Mutating a helical minibinder against a Methylomonas DUF192 protein

The starting design is a 70-residue minibinder that rests its first and third helices and its C-terminal loop on the target, a DUF192 domain-containing protein from Methylomonas sp.

Target sequence: MNIRFIRIIHSLVFLLNAPASYPDNLLKPGVISFTNDLTLHVEIADTQELREFGLMQRTTLENNAGMLFVYPDEDVRGVWMKNTLLALDVLFLSETGKIVSMLQNLQPCKQSPCSIYSSHQKAQFMLEVNAGFIARHTIKLGQDVMLDYQHTMP

Starting design: DDEEEEEELNKSVILIVEPFIKKTKDKDPELARKFKKILKKFKAGDPAERVKVQAEFQDLLADNGLSPRD

Structure prediction before any mutation:
């Protein structure tokens, strides 16, 4: 009888340490195919709020996972590493899924002002993955990828 | 090398400010005017002012619920 009360107290302390993050059930899934052998499972950031938060506060990201930022138009895009705890590679994609620009090995930024990086080219999508992805898979400018996600275009 | 990297980052911000002007011009002309003023400062290219102007741009974004990812 007394052992159960001790376990209940332990559980209450654990709940006070939950990290602040977006709930997983609010993020839509997607799939990015580079080749028959290379597939990424992505979370979709297709609203201003989701794009602004991005991968902030994440402490882990699987090497076959990433985030696809979906924009309503094709324009020059910016990215920064504000409140981002992971080192990332970034791919900018045209509206047809062509890789038009790449950034490698962007480092975390905890204090303003954070460096702002540009796509330099018009892009409709931005893909964030773990740093080293581009080198590991020999990703090339002008390479096409297939995007498979539910597009709801705001 | 550090100077070359700073020039590339400054050029990157110039490229990003123009889309912000475009997308705010009709809905928030006052904000668009503020972005145009920042763009003018970046194009002036004064190395002594770069950190300050970058901070002004980032503050303007934050004050309006925006980020460079928009």
């Amino acid at each position: 009888m007394n052992i159960r009360f001790i376990r209940i107290i332990h559980s209450l302390v654990f709940l006070l340490n939950a990290p602040a993050s977006y709930p997983d059930n609010l993020l839509k899934p997607g799939v990015i195919s580079f080749t028959n052998d290379l597939t990424l499972h992505v979370e979709i950031a297709d609203t201003q709020e989701l794009r602004e938060f991005g991968l902030m506060q994440r402490t882990t990201l699987e090497n076959n996972a990433g985030m696809l930022f979906v924009y309503p138009d094709e324009d020059v895009r910016g990215v920064w590493m504000k409140n981002t705890l992971l080192a990332l590679d970034v791919l900018f994609l045209s509206e047809t899924g062509k890789i038009v620009s790449m950034l490698q090995n962007l480092q975390p930024c905890k204090q303003s002002p954070c460096s702002i990086y540009s796509s330099h080219q018009k892009a409709q999508f931005m893909l964030e993955v773990n740093a080293g992805f581009i080198a590991r898979h020999t990703i090339k400018l002008g390479q096409d990828v297939m995007l498979d996600y539910q597009h709801t275009m705001p | 090398d550090d100077e070359e990297e700073e020039e590339e980052l400054n050029k990157s911000v110039i490229l990003i400010v123009e889309p912000f002007i475009k997308k705010t011009k009709d809905k928030d002309p006052e904000l668009a005017r503020k972005f145009k003023k920042i763009l003018k400062k970046f194009k002036a290219g004064d190395p002594a002012e770069r950190v300050k102007v970058q901070a002004e741009f980032q503050d303007l974004l934050a004050d309006n619920g925006l980020s460079p990812r928009d």

All structures and outcomes here come from computation, and none has been tested at the bench.

Target residues are labelled as such; all others belong to the binder. On helix 1, E8, L9, S12, V13, L15 and I16 lie along the target loop from S115 to H120, while P19 and K22 meet target D75. Helix 3 sets F57 and Q58 against target I116. In the C-terminal loop, P68 rests on target W80 and I116, R69 reaches target R51 and F69, and G65, S67 and D70 face the target helix bearing Q48 and E52. Each step is compared with the working design, the best found so far.

1. K22R with R69L ranks higher than the starting design. R22 preserves the salt bridge to target D75. L69 gives up arginine's hydrogen bonds to the backbone of target E52 and W80, settles against target F69 and V79, and keeps its backbone bond to target Y71. Leucine plausibly suits these nonpolar neighbors, but either mutation could supply the gain. Both enter the working design.

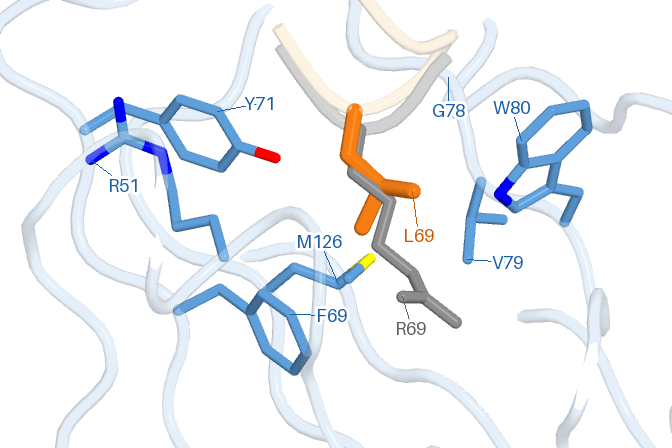
R69L near target F69, Y71, V79 and W80, with the old side chain gray, the new one orange and target residues blue. Dashes in these pictures mark polar contacts in a single prediction; a bond that most other predictions lack is treated as absent in the text.

2. S67D with D70L is predicted to be strongly deleterious. D67 puts a negative charge beside target E52, where serine was uncharged. L70 escapes a similar repulsion but loses aspartate's packing against target Q48 and E52. Backbone hydrogen bonds from G65 and L69 also disappear, suggesting that the whole loop sits less well.

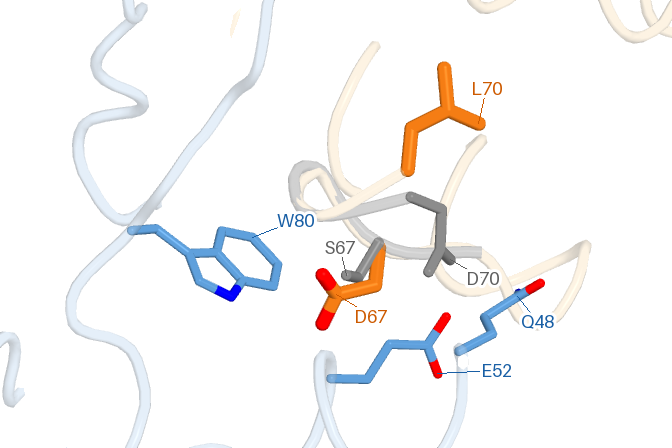
D70L and S67D with target Q48, E52 and W80.

3. With L9A and L66D, predicted affinity falls sharply. Alanine cannot maintain leucine's contact with target S115 and Y117, while position 66 only grazes the target before and after. The binder shifts, and the salt bridge to target D75 passes from R22 to K23. Lost packing on helix 1 is a plausible cause, although the new charge may contribute.

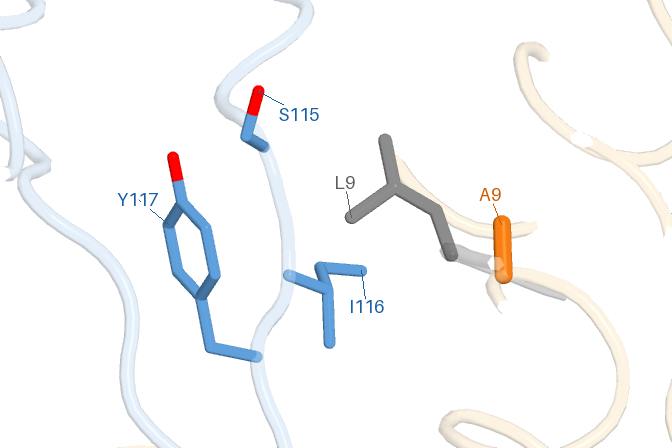
L9A beside target S115, I116 and Y117.

4. L15I with L69G is predicted to be neutral, and neither is kept. Position 15 moves its contact from target H120 to target V76. Glycine surrenders leucine's packing and the bond to target Y71, but its backbone finds hydrogen bonds to target R77 and G78, which may compensate.

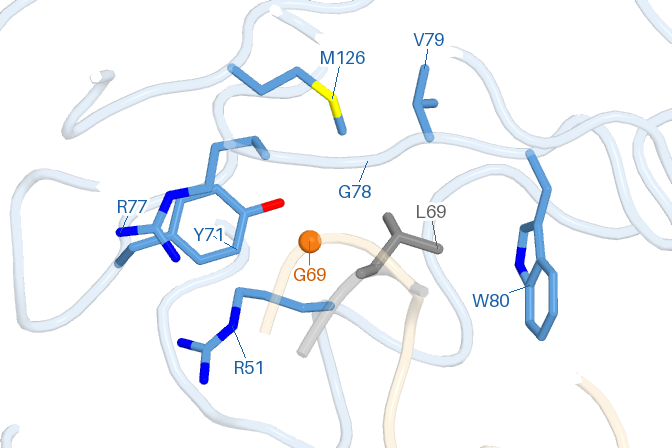
L69G among target Y71, R77, G78 and V79.

5. V13F with R22K ranks lower. V13 only brushes target I116, and the larger phenylalanine finds no lasting contact. K22 still pairs with target D75, although P19 loses its contact there. Arginine may be the better partner for that aspartate, or the aromatic ring may fit poorly; the contacts do not settle the matter.

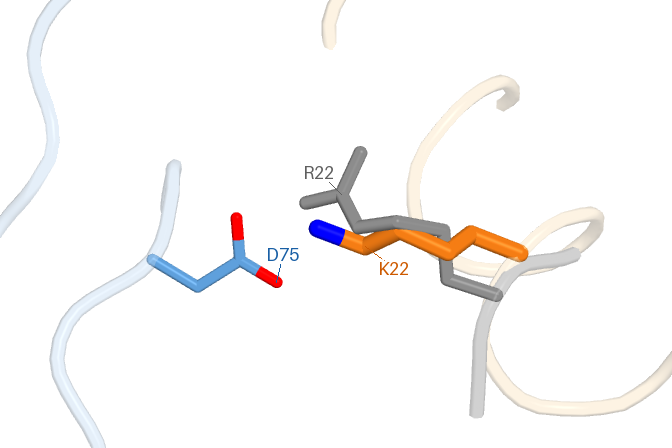
R22K opposite target D75.

6. S12A with R22G is far inferior by the score. Serine fits against target Y117 and S118, whereas alanine merely skims that loop. Glycine removes the salt bridge to target D75 and generally favors helices poorly. Helix 1 thus loses contacts at two separate places, and both losses may count.

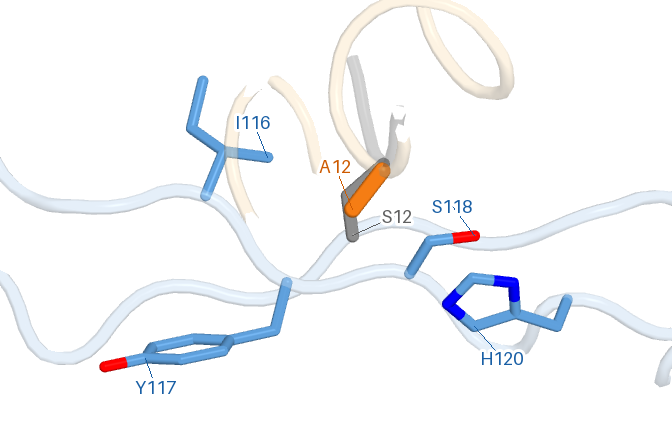
S12A near target I116, Y117, S118 and H120.

7. P19F with P68D is predicted to destabilize the complex greatly. F19 still lies against target D75, but D68 abandons proline's place on target W80 and I116 for a salt bridge with target R51. The binder shifts, and L69 loses its contacts with target F69 and Y71. The new ion pair appears a poor exchange for that nonpolar packing.

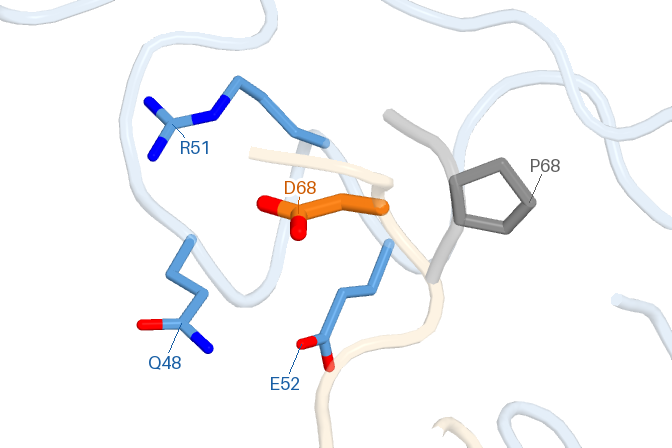
P68D with target Q48, R51 and E52, the old binder superimposed on the new pose.

8. I16V with L69R leaves the ranking about level, so the working design stands. Valine retains isoleucine's contacts with target G78 and S118 and adds target I116. R69 trades leucine's packing for hydrogen bonds to the backbone of target R51, E52 and W80. Position 69 seems able to use either kind of interaction, which cautions against crediting leucine alone for step 1.

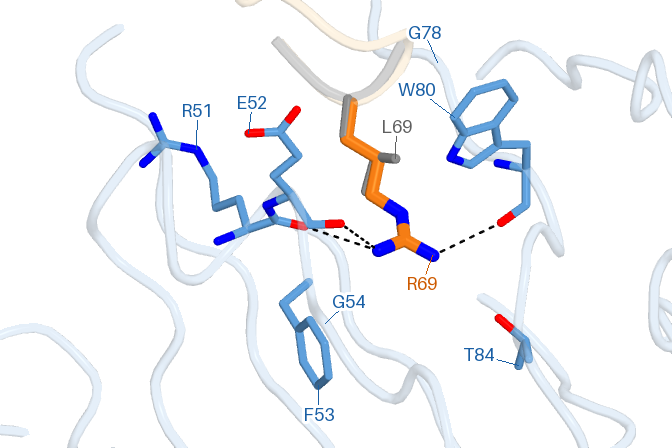
L69R beside target R51, E52 and W80.

9. P68Q with L69H ranks far lower. The binder can no longer be placed reliably, so its new contacts are unknown. Both mutations put polar groups where proline and leucine covered target F69, V79, W80 and I116. Removing proline also frees the backbone, which may leave the loop less ready to dock.

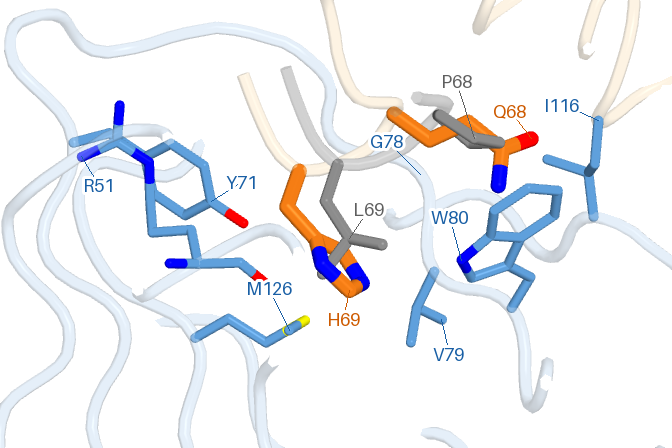
L69H and P68Q with target Y71, V79, W80 and I116.

10. After F57Y and L69F, predicted affinity is essentially unchanged, and neither is retained. Tyrosine preserves the contact with target I116. The binder's new F69 keeps leucine's partners and adds target R51, W80 and M126, while G65 loses its hydrogen bond to target Q48. There appears to be room for a ring, but the broader contact brings this pair no net gain.

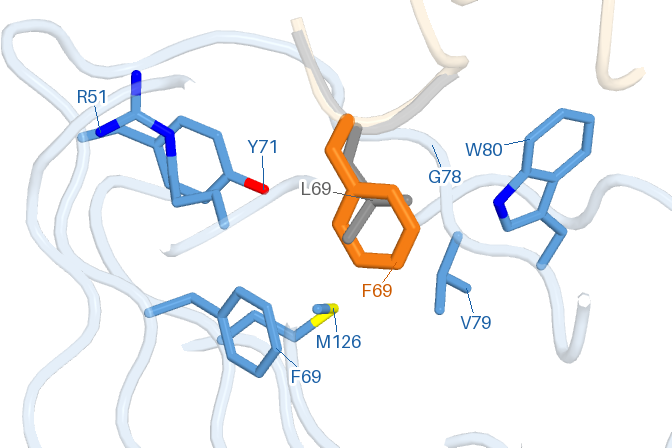
Binder mutation L69F among target R51, F69, V79, W80 and M126.

11. L15I with L69K is inferior by the score. I15 touches target V76 as well as target H120, and K69 keeps leucine's contacts. Step 4 also carried L15I, so lysine fares worse than glycine in this background. Perhaps its charge sits near nonpolar groups without the hydrogen bonds that arginine makes there.

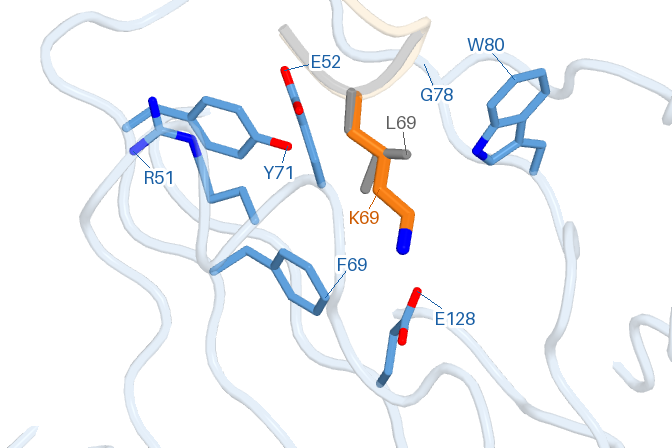
L69K near target R51, E52, F69, Y71 and W80.

12. S12E with I16H is predicted to be highly deleterious. Glutamate replaces serine's close packing with hydrogen bonds to target H120 and the backbone of target S118. Histidine touches target I116 but loses isoleucine's hold on target G78 and S118. This face of helix 1 may depend more on a close fit than on added polar bonds.

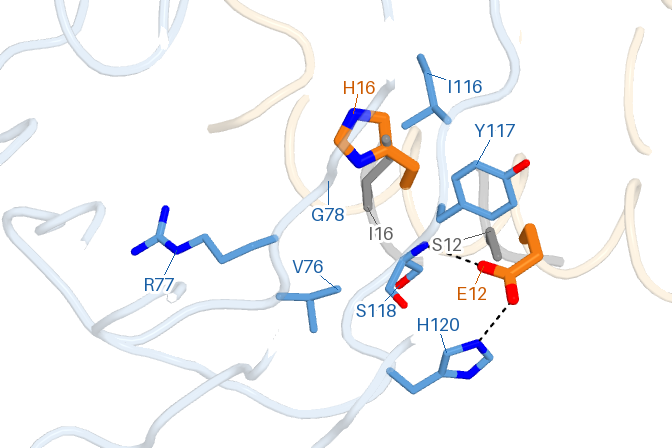
S12E and I16H facing target G78, I116, S118 and H120.

13. Q54A with S67P ranks much lower. No dependable placement emerges, so contacts cannot explain the result. Beforehand, Q54 only grazes target I116 and S67 rests against target E52. A second proline directly before P68 might force the loop into an unsuitable shape.

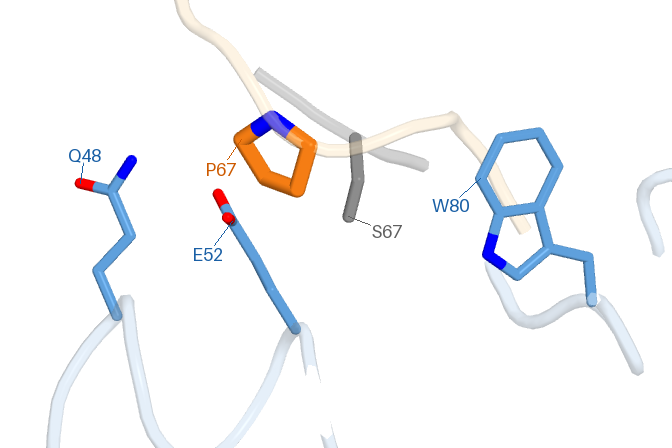
S67P with target Q48, E52 and W80, the variant superimposed on the earlier design's pose.

14. With L15K and L69T, predicted affinity falls steeply. K15 stays against target H120 and adds a hydrogen bond to it. T69 keeps the bond to target Y71 and gains one to the backbone of target R51, but leaves target F69 and V79. Glycine also lost that packing in a neutral step, so threonine's branched shape or the charge at position 15 may matter instead.

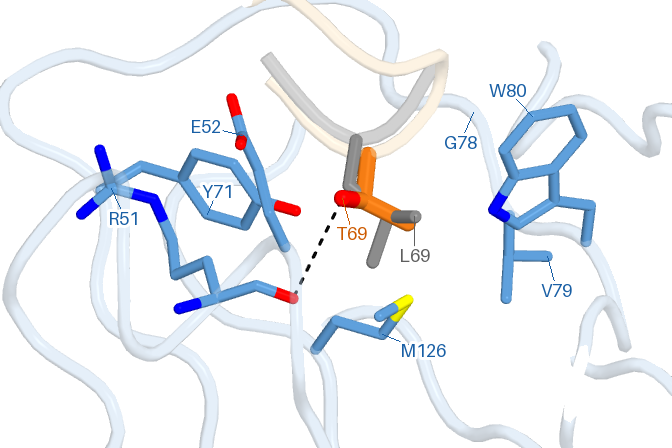
L69T beside target R51, Y71, V79 and W80.

15. P19A with Q54H is superior by the score. Alanine touches target D75 more lightly than proline did, while histidine packs against target I116, which glutamine scarcely reached. E8 gains a hydrogen bond to target H120, and S12 gains bonds to target S118. Removing a proline may let helix 1 seat better, though the histidine could equally be responsible. Both mutations join the working design.

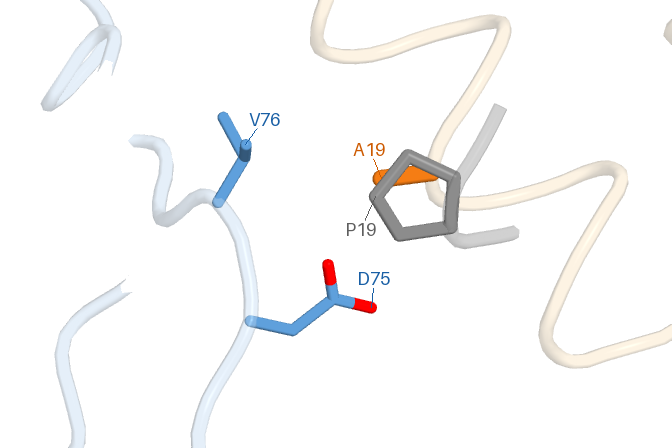
P19A next to target D75 and V76.

16. S67D with P68L is predicted to destabilize the complex severely. Leucine keeps proline's partners and adds target G78 and V79, yet L69 loses its backbone bond to target Y71. As in step 2, D67 brings negative charge close to target E52. Repulsion is a likely contributor, as is the loss of proline's rigidity.

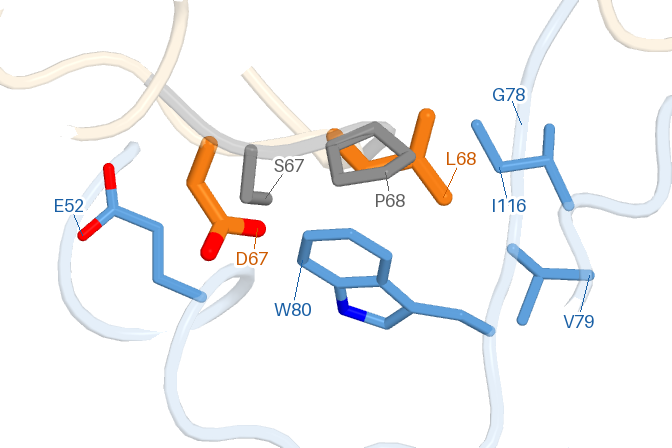
P68L and S67D with target E52, G78, V79, W80 and I116.

17. E8M with L69M is predicted to be neutral, leaving the working design as it is. M8 exchanges the hydrogen bond to target H120 for packing against target Y117. M69 reproduces leucine's contacts with target F69, Y71, V79 and W80, as befits a nonpolar side chain of similar size.

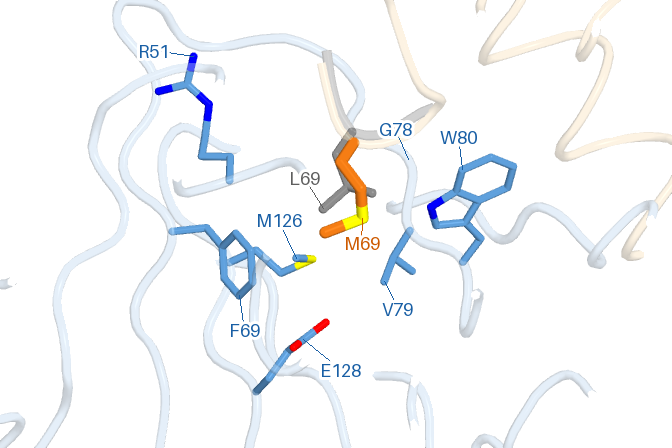
L69M among target F69, V79, W80 and M126.

18. Q58M with P68A ranks far lower. Methionine still covers target W80 and I116, but loses glutamine's contact with target P113 and its hydrogen bond to the backbone of target C114. Alanine hardly reaches the surface that proline covered. F57 and L69 lose contacts too, suggesting that the disturbance spreads through both helix 3 and the loop.

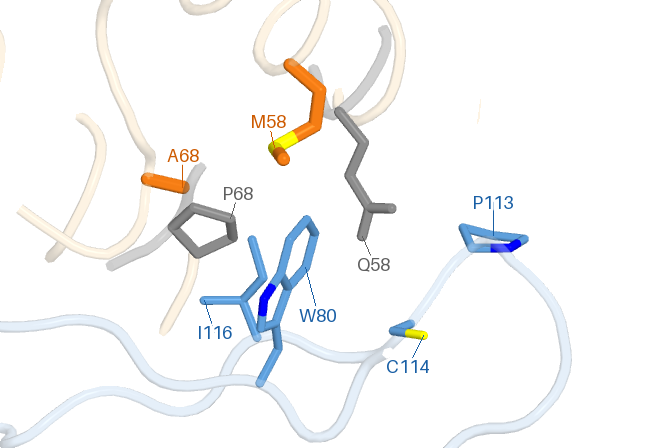
Q58M and P68A near target W80, P113, C114 and I116.

19. V13L with D70S scarcely moves predicted affinity and is not carried forward. Leucine just reaches target I116, where valine had no stable contact. Serine replaces the repulsion from target E52 with a hydrogen bond, and its backbone bonds to target R51. These apparent gains may be offset as S12 loses packing with target S118, and S67 with target E52.

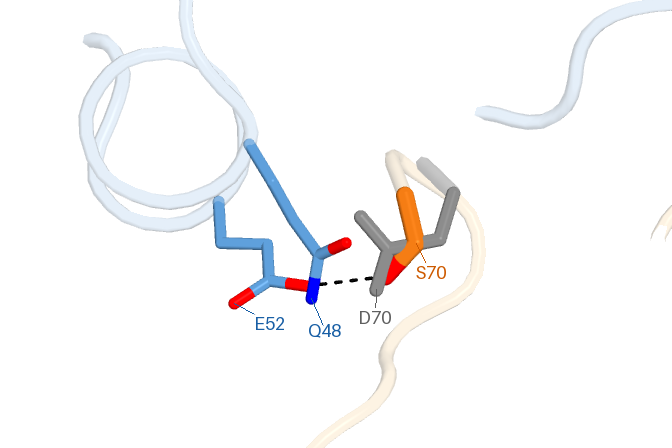
D70S beside target Q48 and E52.

The best design overall comes from step 15 and carries P19A, K22R, Q54H and R69L. It ranks far higher than the starting design, and its interface is predicted with confidence.

Final design: DDEEEEEELNKSVILIVEAFIRKTKDKDPELARKFKKILKKFKAGDPAERVKVHAEFQDLLADNGLSPLD

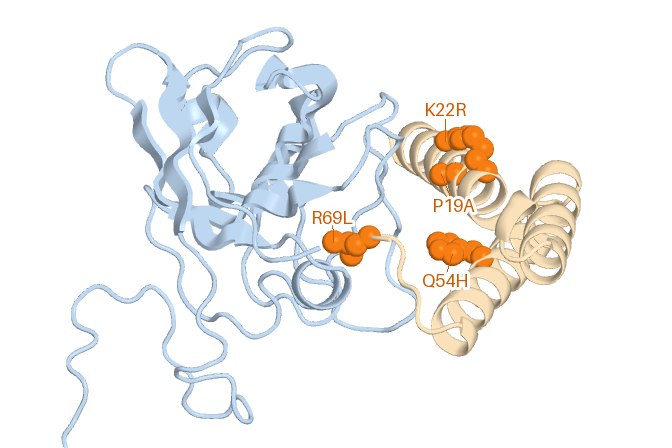
The final complex, with the target pale blue, the binder pale orange and side chains that differ from the start as orange spheres.

The predictions favor a binder that covers target W80 and I116 with closely fitting side chains and places polar contacts around them. Because the mutations come in pairs, preferences at single positions remain inferences. At the center, the favored set is H54 and F57 on target I116, Q58 reaching the backbone of target C114, and a rigid P68 across target W80 and I116. Tyrosine is tolerated at 57, whereas every variant lacking P68 ranks far lower.

Along helix 1, the predictions favor a sizable nonpolar residue at 9, a small serine at 12 against target S118, isoleucine or valine at 16, helix-forming alanine at 19, and arginine at 22 for target D75. Position 69 is more permissive: leucine, methionine and phenylalanine suit target F69 and V79, while arginine and glycine find hydrogen bonds instead. The changes to avoid, by these predictions, are aspartate or proline at 67 beside target E52, lysine at 69, and trimming away the contacts made at 9, 12, 22 or 68.